Mutating a nanobody against a virion structural protein

The target is a virion structural protein, possibly a single domain of it: MSFTFTAPRKDPAATLDYEMDWSAVLSDGETITAQAVTCPDDDITISSVAQASGIVRWRVAGGTSGSSYPITVEITTSAGQVDQRTVSIPVRDR

The starting nanobody, numbered sequentially along its chain, is: QVQLQESGGGLVQAGGSLRLSCAASGSDISNYQAGWYRQAPGKQREFVAISLLDLKIYAGSVKGRFTISRDNAKNTVYLQMNSLEPEDTAVYYCNVEIDSEDYWGQGTQVTVSA

In silico complex, binder last:
């Protein structure tokens, strides 16, 4: 299972809202009980992190044109499972 | 070569809802980014929403009001637009990117009256 892929490019001036659907990895009745959304680079700002109904949401602002930023989304489920995915967000003027 | 056909545009009063559809033919778009852009008269085309696999991305101006979705069995991308405002008036274009090539539909007009 690949846990890393490249998101569509983001303009440096844009503030975009992201959703990641985890329902394919949840068994019937299993829910997300905790989540974290992190990036090691402080050029971008992650905010408005929430989850509901198998979906994790977050907002991204900033970034330097020409760079790509790894966003790690981690969940803990009601079954005690911990899983994570990384999304690379390329920031580009266009 | 992929062909994109938008539908679902029209005239609606502020506060109303519309659902746009983009049916793709010629290639399966399930694993490619697909989304919506819009262009109002005299303005540049602007990003609205994109879906790629498990990921959805929205412009801040439509967050909470618009929802992108797909039906992969029908090779179709949707944009549910709720709480429409006059500022949402534009031609809405479907876009799919396959192997760094952008494909566009013809556009569907959405007009939101006060």
């Amino acid at each position: 299972m690949s846990f890393t892929f490249t998101a569509p490019r983001k303009d440096p001036a844009a503030t975009l809202d992201y959703e990641m659907d985890w329902s394919a990895v949840l068994s019937d009745g299993e829910t997300i009980t905790a989540q974290a959304v992190t990036c090691p680079d402080d050029d971008i700002t992650i905010s408005s992190v929430a989850q509901a109904s198998g979906i994790v949401r977050w907002r991204v602002a900033g970034g330097t044109s020409g760079s790509s930023y790894p966003i790690t989304v981690e969940i803990t489920t009601s079954a005690g499972q911990v899983d994570q995915r990384t999304v690379s967000i390329p920031v580009r003027d266009r | 070569q992929v062909q994109l056909q938008e539908s679902g545009g029209g005239l609606v009063q502020a506060g109303g809802s519309l659902r746009l559809s983009c049916a793709a033919s010629g290639s399966d778009i399930s694993n490619y980014q697909a989304g919506w852009y819009r262009q109002a008269p005299g303005k540049q085309r602007e990003f609205v929403a994109i879906s790629l696999l498990d990921l959805k991305i929205y412009a801040g101006s439509v967050k909470g009001r618009f929802t992108i979705s797909r039906d992969n069995a029908k090779n179709t991308v949707y944009l549910q637009m709720n709480s429409l405002e006059p500022e949402d008036t534009a031609v809405y274009y479907c876009n799919v990117e396959i192997d760094s090539e952008d494909y566009w539909g013809q556009g569907t007009q959405v007009t939101v009256s006060a």

All structures and binding outcomes here are computer predictions, and none has been measured.

The first step is L55Y in CDR2, and computed binding goes down. The binder's Leu55 packs against Phe5, Ala7 and Trp58 of the target. Tyrosine keeps Phe5 but trades the other two for Met20 and Val87. Its new neighbors are still hydrophobic, so the trouble is probably the shape of a long, flat ring in place of a compact branch. The starting design remains the current lead.

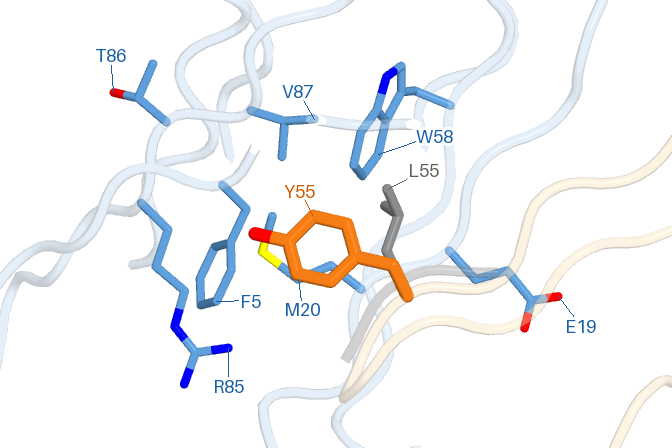
L55Y near target Phe5, Met20, Trp58 and Val87, with the old side chain in gray, the new one in orange and target residues in blue. The close-ups each come from a single predicted structure, whose polar contacts are dashed; the discussion ignores those that don't recur across predictions.

Next comes L55F, which is also predicted to impair binding. Phenylalanine rests on the target's Phe5 and Met20 and, like tyrosine, gives up Ala7 and Trp58. Since this ring has no hydroxyl, the ring itself looks like the poor fit. Leu55 stays.

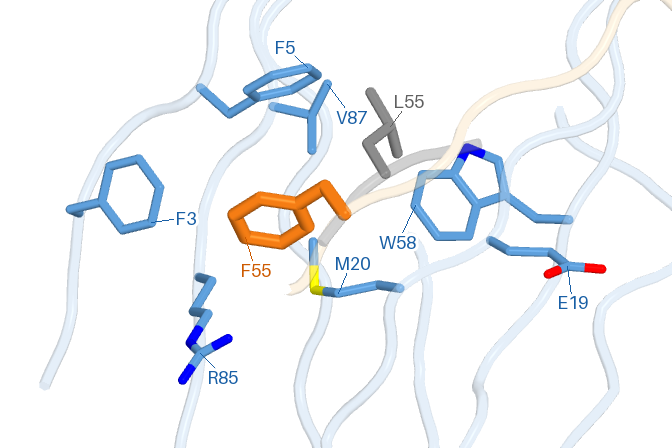
L55F among target Phe3, Phe5, Met20, Trp58 and Val87.

With L52Y, also in CDR2, predicted affinity increases. Leucine here only grazes the target's Phe5, Thr6 and Pro8, whereas tyrosine settles against Phe5 and Pro8. Aromatic rings pack well on both phenylalanine and proline, and the larger side chain seems to close a gap that leucine leaves open. This variant becomes the current lead.

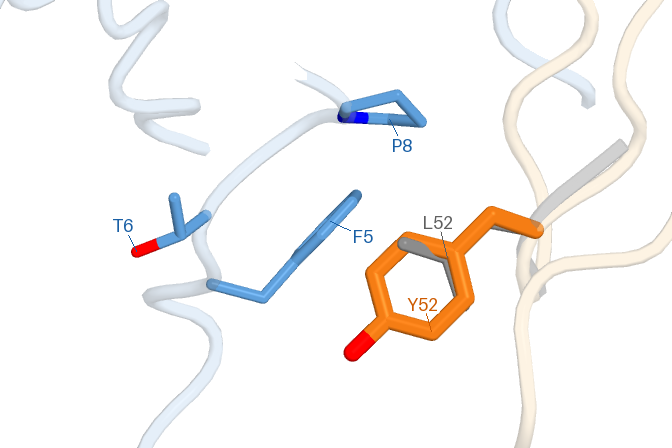
L52Y beside target Phe5, Thr6 and Pro8.

Step four, I57L in CDR2, is strongly disfavored by the calculation. The binder's Ile57 lies against Pro8, Leu16 and Tyr18 of the target, and leucine loses Leu16. Elsewhere, binder Asp54 stops packing on target Asp21, and binder Lys63 loses a salt bridge to target Asp17. The two side chains are isomers, but isoleucine branches closer to the backbone and favors an extended strand. That may matter because the binder's neighboring Lys56 and Tyr58 make backbone hydrogen bonds to a target strand. Ile57 is kept.

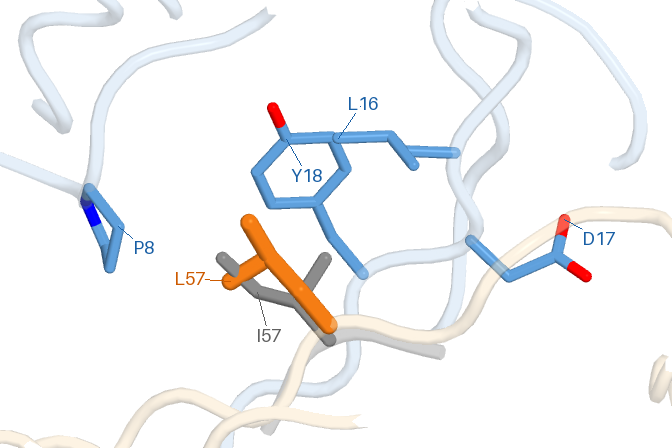
I57L with target Pro8, Leu16, Asp17 and Tyr18.

D54G and K56S go into CDR2 together, and predicted affinity is lower. The backbone hydrogen bonds survive, from position 54 to target Asp21 and from position 56 to target Glu19. Glycine, however, has no side chain to replace the packing on Asp21 or the salt bridge to target Arg85, and the bridge from binder Lys63 to target Asp17 also disappears. Lost side-chain contact is a plausible cause, though the two mutations cannot be judged separately. Neither is carried forward.

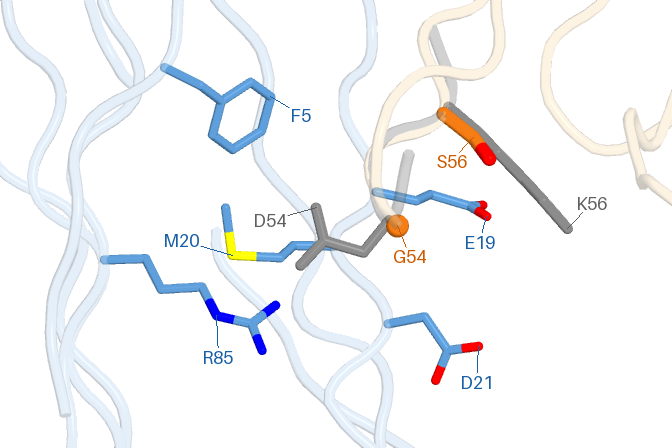
D54G and K56S near target Glu19, Met20, Asp21 and Arg85.

Step six pairs D28N with Q33E in CDR1, and computed binding goes up. Position 28 has no stable contact with the target before or after, and position 33 packs on target Pro8 as either glutamine or glutamate. Binder Asp54 also stops packing on target Asp21. The pair moves a negative charge closer to the interface, but the contacts do not explain the gain, and neither mutation can be credited alone. Both join the current lead.

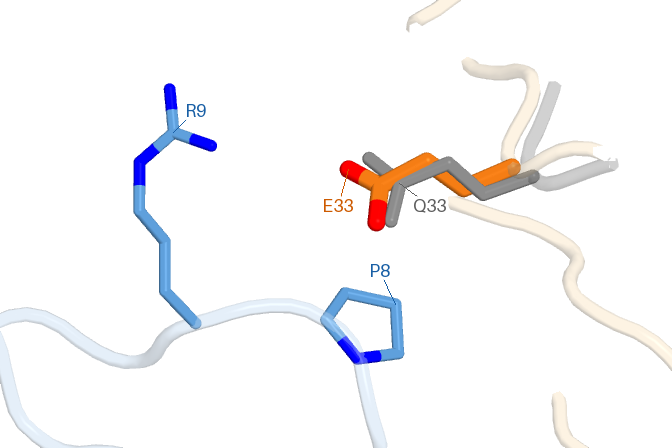
Q33E next to target Pro8 and Arg9.

L55F is tried on this updated lead, and predicted affinity decreases sharply. By now the binder's Leu55 sits against target Phe5, Ala7 and Met20. Phenylalanine keeps Phe5 and Met20 and reaches Arg85 and Val87, but again misses Ala7. Binder Gly60 gains a backbone hydrogen bond to target Thr15, while binder Asp102 loses a salt bridge to target Arg9. These distant changes suggest that the nanobody shifts to accommodate the ring, and the added contacts do not make up for it. Leucine is retained.

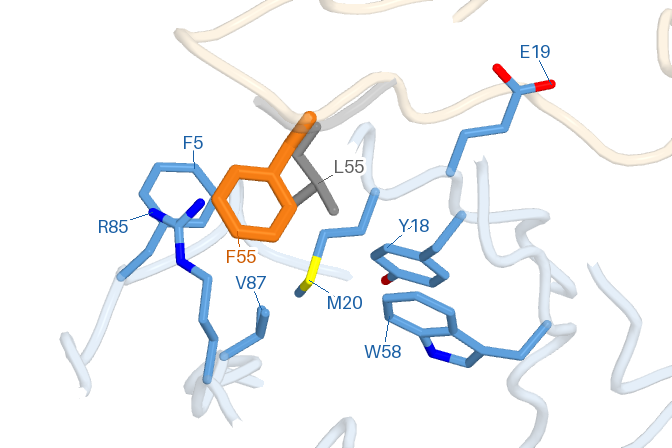
L55F with target Phe5, Met20, Arg85 and Val87.

The next step, L55N, is predicted to impair binding severely. No reliable bound arrangement emerges, so there are no new contacts to inspect. Asparagine is close to leucine in size, but its amide prefers water or hydrogen-bond partners, and the side chains of target Phe5, Ala7 and Met20 offer little of either. Position 55 appears to need nonpolar character as well as the right shape. The lead is unchanged.

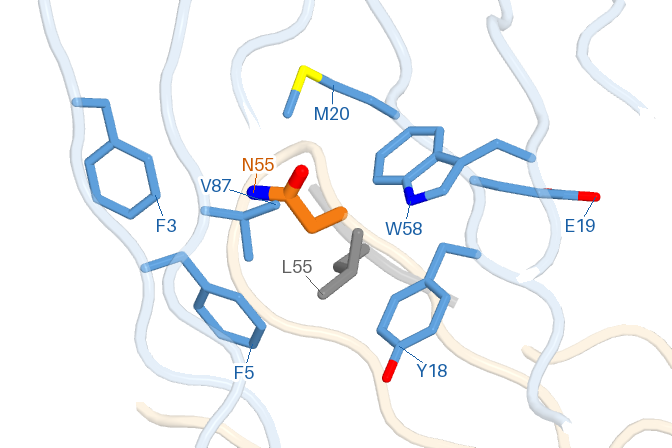
L55N near target Phe5, Tyr18, Met20 and Trp58.

When L55R is combined with K56N, computed binding drops steeply and the model cannot place the nanobody with confidence. In the lead, Leu55 covers the nonpolar patch on the target and Lys56 bonds to target Glu19 through its backbone. Burying arginine's charge in that patch would be costly, which fits the asparagine result, but K56N may contribute too. The pair is discarded.

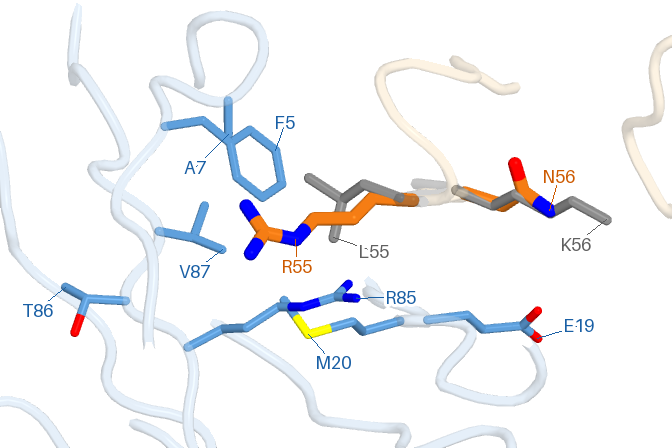
L55R and K56N laid onto the earlier design's pose, near target Phe5, Ala7, Glu19 and Met20.

Step ten is Y58F in CDR2, and predicted affinity stays about the same. Both residues make a backbone hydrogen bond to target Asp17 and pack on target Glu19, and binder Asp54 regains its packing on target Asp21. The tyrosine hydroxyl seems to add little. With no clear gain, the current lead keeps Tyr58.

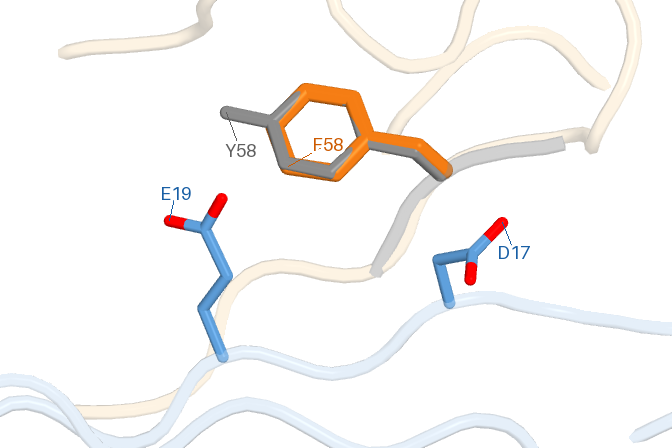
Y58F beside target Asp17 and Glu19.

D54I follows, and the calculation favors it. The binder's Asp54 has a backbone hydrogen bond to target Asp21 and a salt bridge to target Arg85. Isoleucine preserves the hydrogen bond and replaces the bridge with packing on Phe5, Met20 and Arg85. The bridge between binder Asp102 and target Arg9 is lost as well. Exposed salt bridges often contribute little because water competes for both charges, so covering more of the nonpolar patch beside Leu55 is probably the better use of this position. Ile54 goes into the current lead.

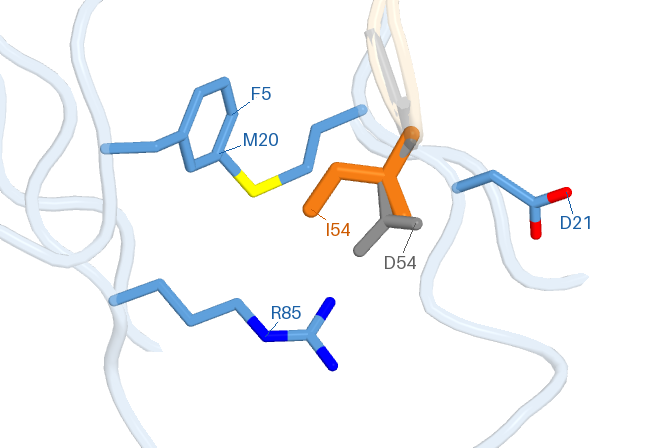
D54I among target Phe5, Met20, Asp21 and Arg85.

Step twelve combines L55N with A59V in CDR2. Predicted affinity is far lower, and no trustworthy complex is found. The binder's Ala59 only brushes target Leu16, so valine might conceivably add contact there, but it does not make up for losing Leu55 from target Phe5, Ala7 and Met20. L55N alone had a similar effect earlier, so this says little about Val59. Neither is kept.

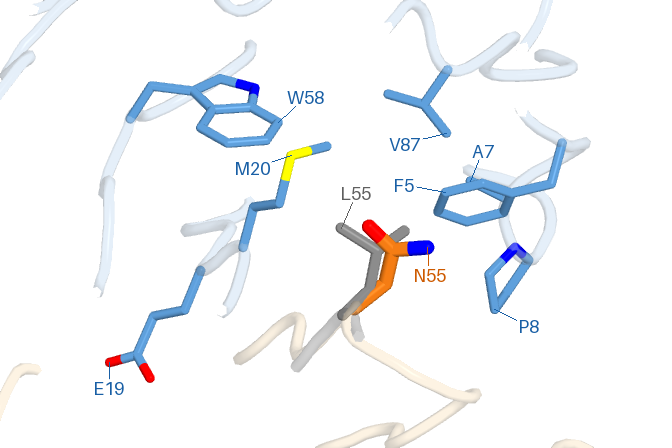
L55N laid onto the earlier design's pose, with target Phe5, Ala7, Pro8 and Met20.

Y58F is then tested alongside Ile54, and computed binding is essentially unchanged. In this lead, Tyr58 contributes just its backbone hydrogen bond to target Asp17. Phenylalanine keeps that bond and adds packing on target Glu19, with no evident benefit. Tyr58 stays.

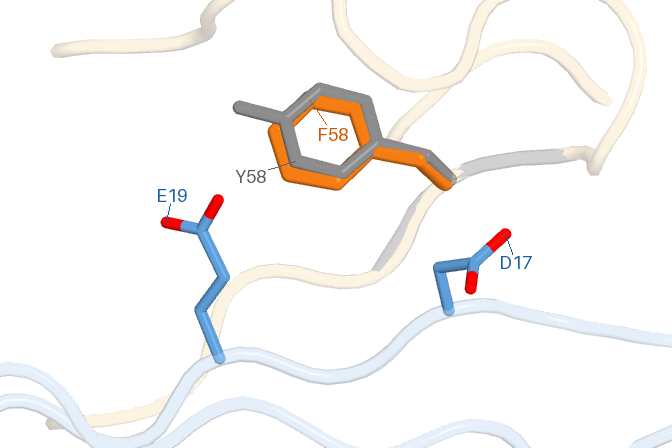
Y58F in the Ile54 design, with target Asp17 and Glu19.

With Y58E, predicted affinity decreases. The backbone bond to target Asp17 holds, but the new carboxylate sits near the negative charges of both Asp17 and Glu19 on the target. Binder Tyr52 also loses its packing on target Phe5. Repulsion from the acidic strand is the likely explanation, and the mutation is dropped.

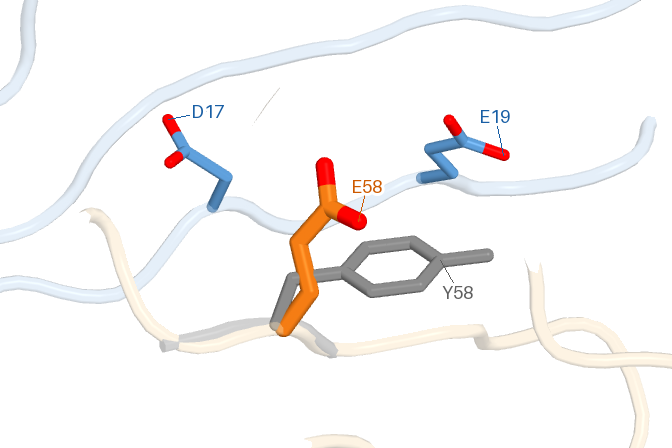
Y58E next to target Asp17 and Glu19.

Step fifteen introduces L55F and I57F together, and the calculation disfavors them heavily, giving no dependable bound structure. The lead's Leu55 fits against target Phe5, Ala7 and Met20, and its Ile57 against Pro8, Leu16 and Tyr18. Two rings may be too bulky for these sites, although L55F is already harmful alone and the share due to I57F is unknown. The lead stands.

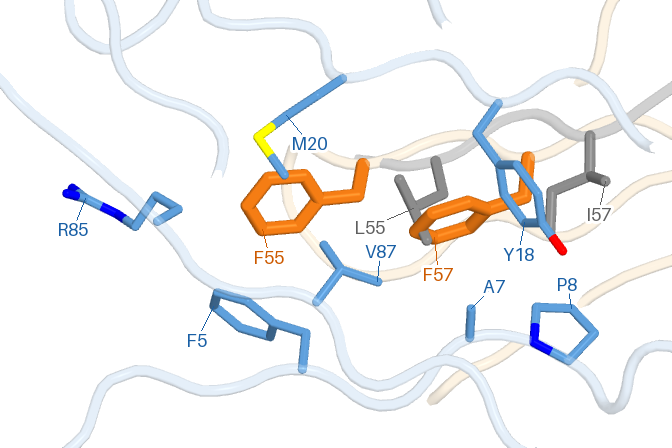
L55F and I57F with target Phe5, Ala7, Pro8, Tyr18 and Met20.

Y58H leaves predicted affinity roughly where it is. Histidine makes the same backbone hydrogen bond to target Asp17, and binder Lys56 picks up packing on target Glu19. Tyrosine, phenylalanine and histidine all fare alike, which suggests that position 58 works mainly through its backbone and tolerates different rings. The current lead again keeps tyrosine.

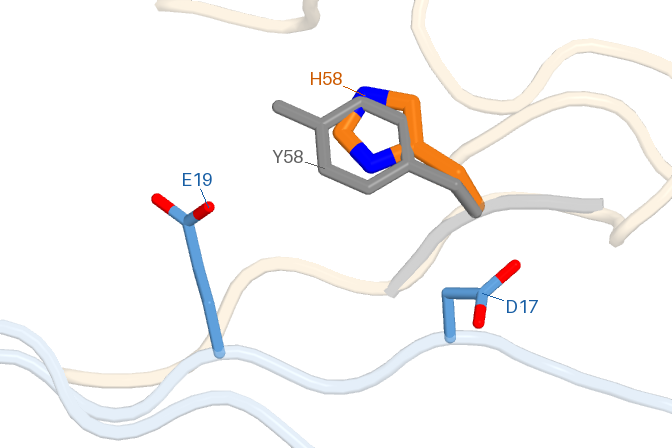
Y58H beside target Asp17 and Glu19.

For I57D, computed binding goes down by a wide margin, and the model finds no convincing way to dock the pair. Aspartate would put a short, charged side chain where isoleucine meets target Pro8, Leu16 and Tyr18, with the acidic Asp17 close by. Given that even leucine does badly here, this site probably needs both hydrophobicity and isoleucine's shape. Ile57 remains.

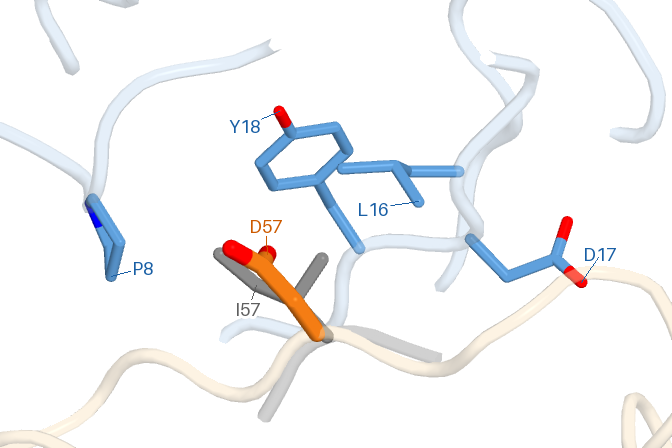
I57D near target Pro8, Leu16, Asp17 and Tyr18.

K56R makes no appreciable difference to computed binding. Arginine keeps the backbone hydrogen bond to target Glu19 and adds salt bridges to Glu19 and Asp21. The charges are complementary, but the cost of shedding water and fixing a flexible side chain may cancel the benefit. The lead retains Lys56.

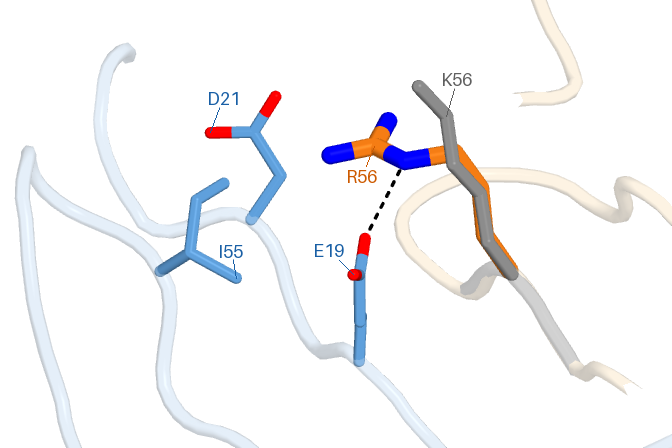
K56R with target Glu19, Asp21 and Ile55.

Step nineteen, L55E with I57M, is predicted to impair binding greatly, and no credible pose results. Glutamate would bring a charge to the patch of target Phe5, Ala7 and Met20, while flexible methionine would replace the branched isoleucine on Pro8, Leu16 and Tyr18. Either could be responsible, and both are rejected.

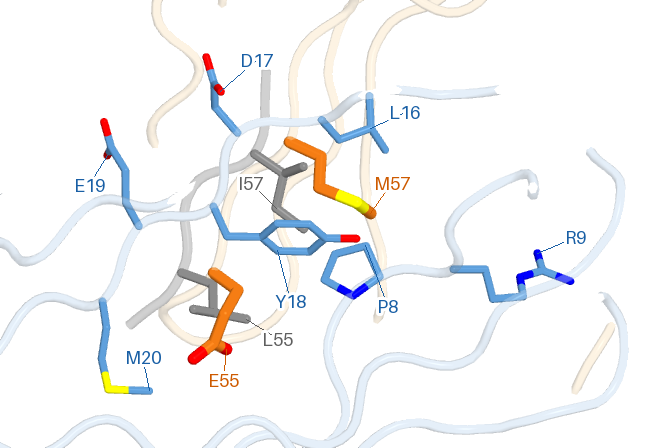
L55E and I57M near target Pro8, Leu16, Tyr18, Glu19 and Met20.

The best design overall is the lead from step eleven, carrying D28N, Q33E, L52Y and D54I. Its modelled interface is confident, and its predicted affinity is much higher than that of the starting nanobody. Its sequence is: QVQLQESGGGLVQAGGSLRLSCAASGSNISNYEAGWYRQAPGKQREFVAISYLILKIYAGSVKGRFTISRDNAKNTVYLQMNSLEPEDTAVYYCNVEIDSEDYWGQGTQVTVSA

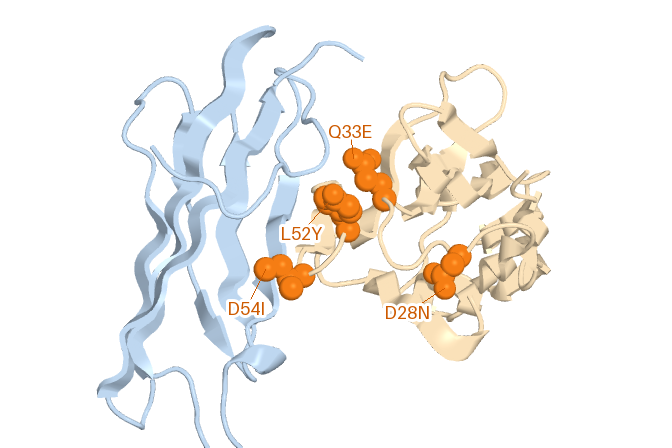
The final complex, with the target in pale blue, the binder in pale orange and the side chains that differ from the start as orange spheres.

For this target, the predictions favor a CDR2 that runs alongside the target's strand, with backbone hydrogen bonds from binder positions 54, 56 and 58 to Asp21, Glu19 and Asp17. Nonpolar side chains supply much of the rest. The binder's Tyr52 covers target Phe5 and Pro8, Ile54 covers Phe5, Met20 and Arg85, Leu55 fits against Phe5, Ala7 and Met20, and Ile57 against Pro8, Leu16 and Tyr18. Around this core, binder Glu33 and Ile50 touch target Pro8, Leu53 touches Phe5, and the framework's Phe47 and Lys63 meet Leu16 and Asp17, respectively.

The calculations favor an aromatic ring at 52, a branched hydrophobic residue at 54, leucine at 55 and isoleucine at 57, with Asn28 and Glu33 supported only as a pair. They allow lysine or arginine at 56 and tyrosine, phenylalanine or histidine at 58, and extra salt bridges from 56 bring no predicted gain. They argue against rings or polar residues at 55, against replacing Ile57 even with leucine, and against a negative charge at 58 facing the target's acidic strand.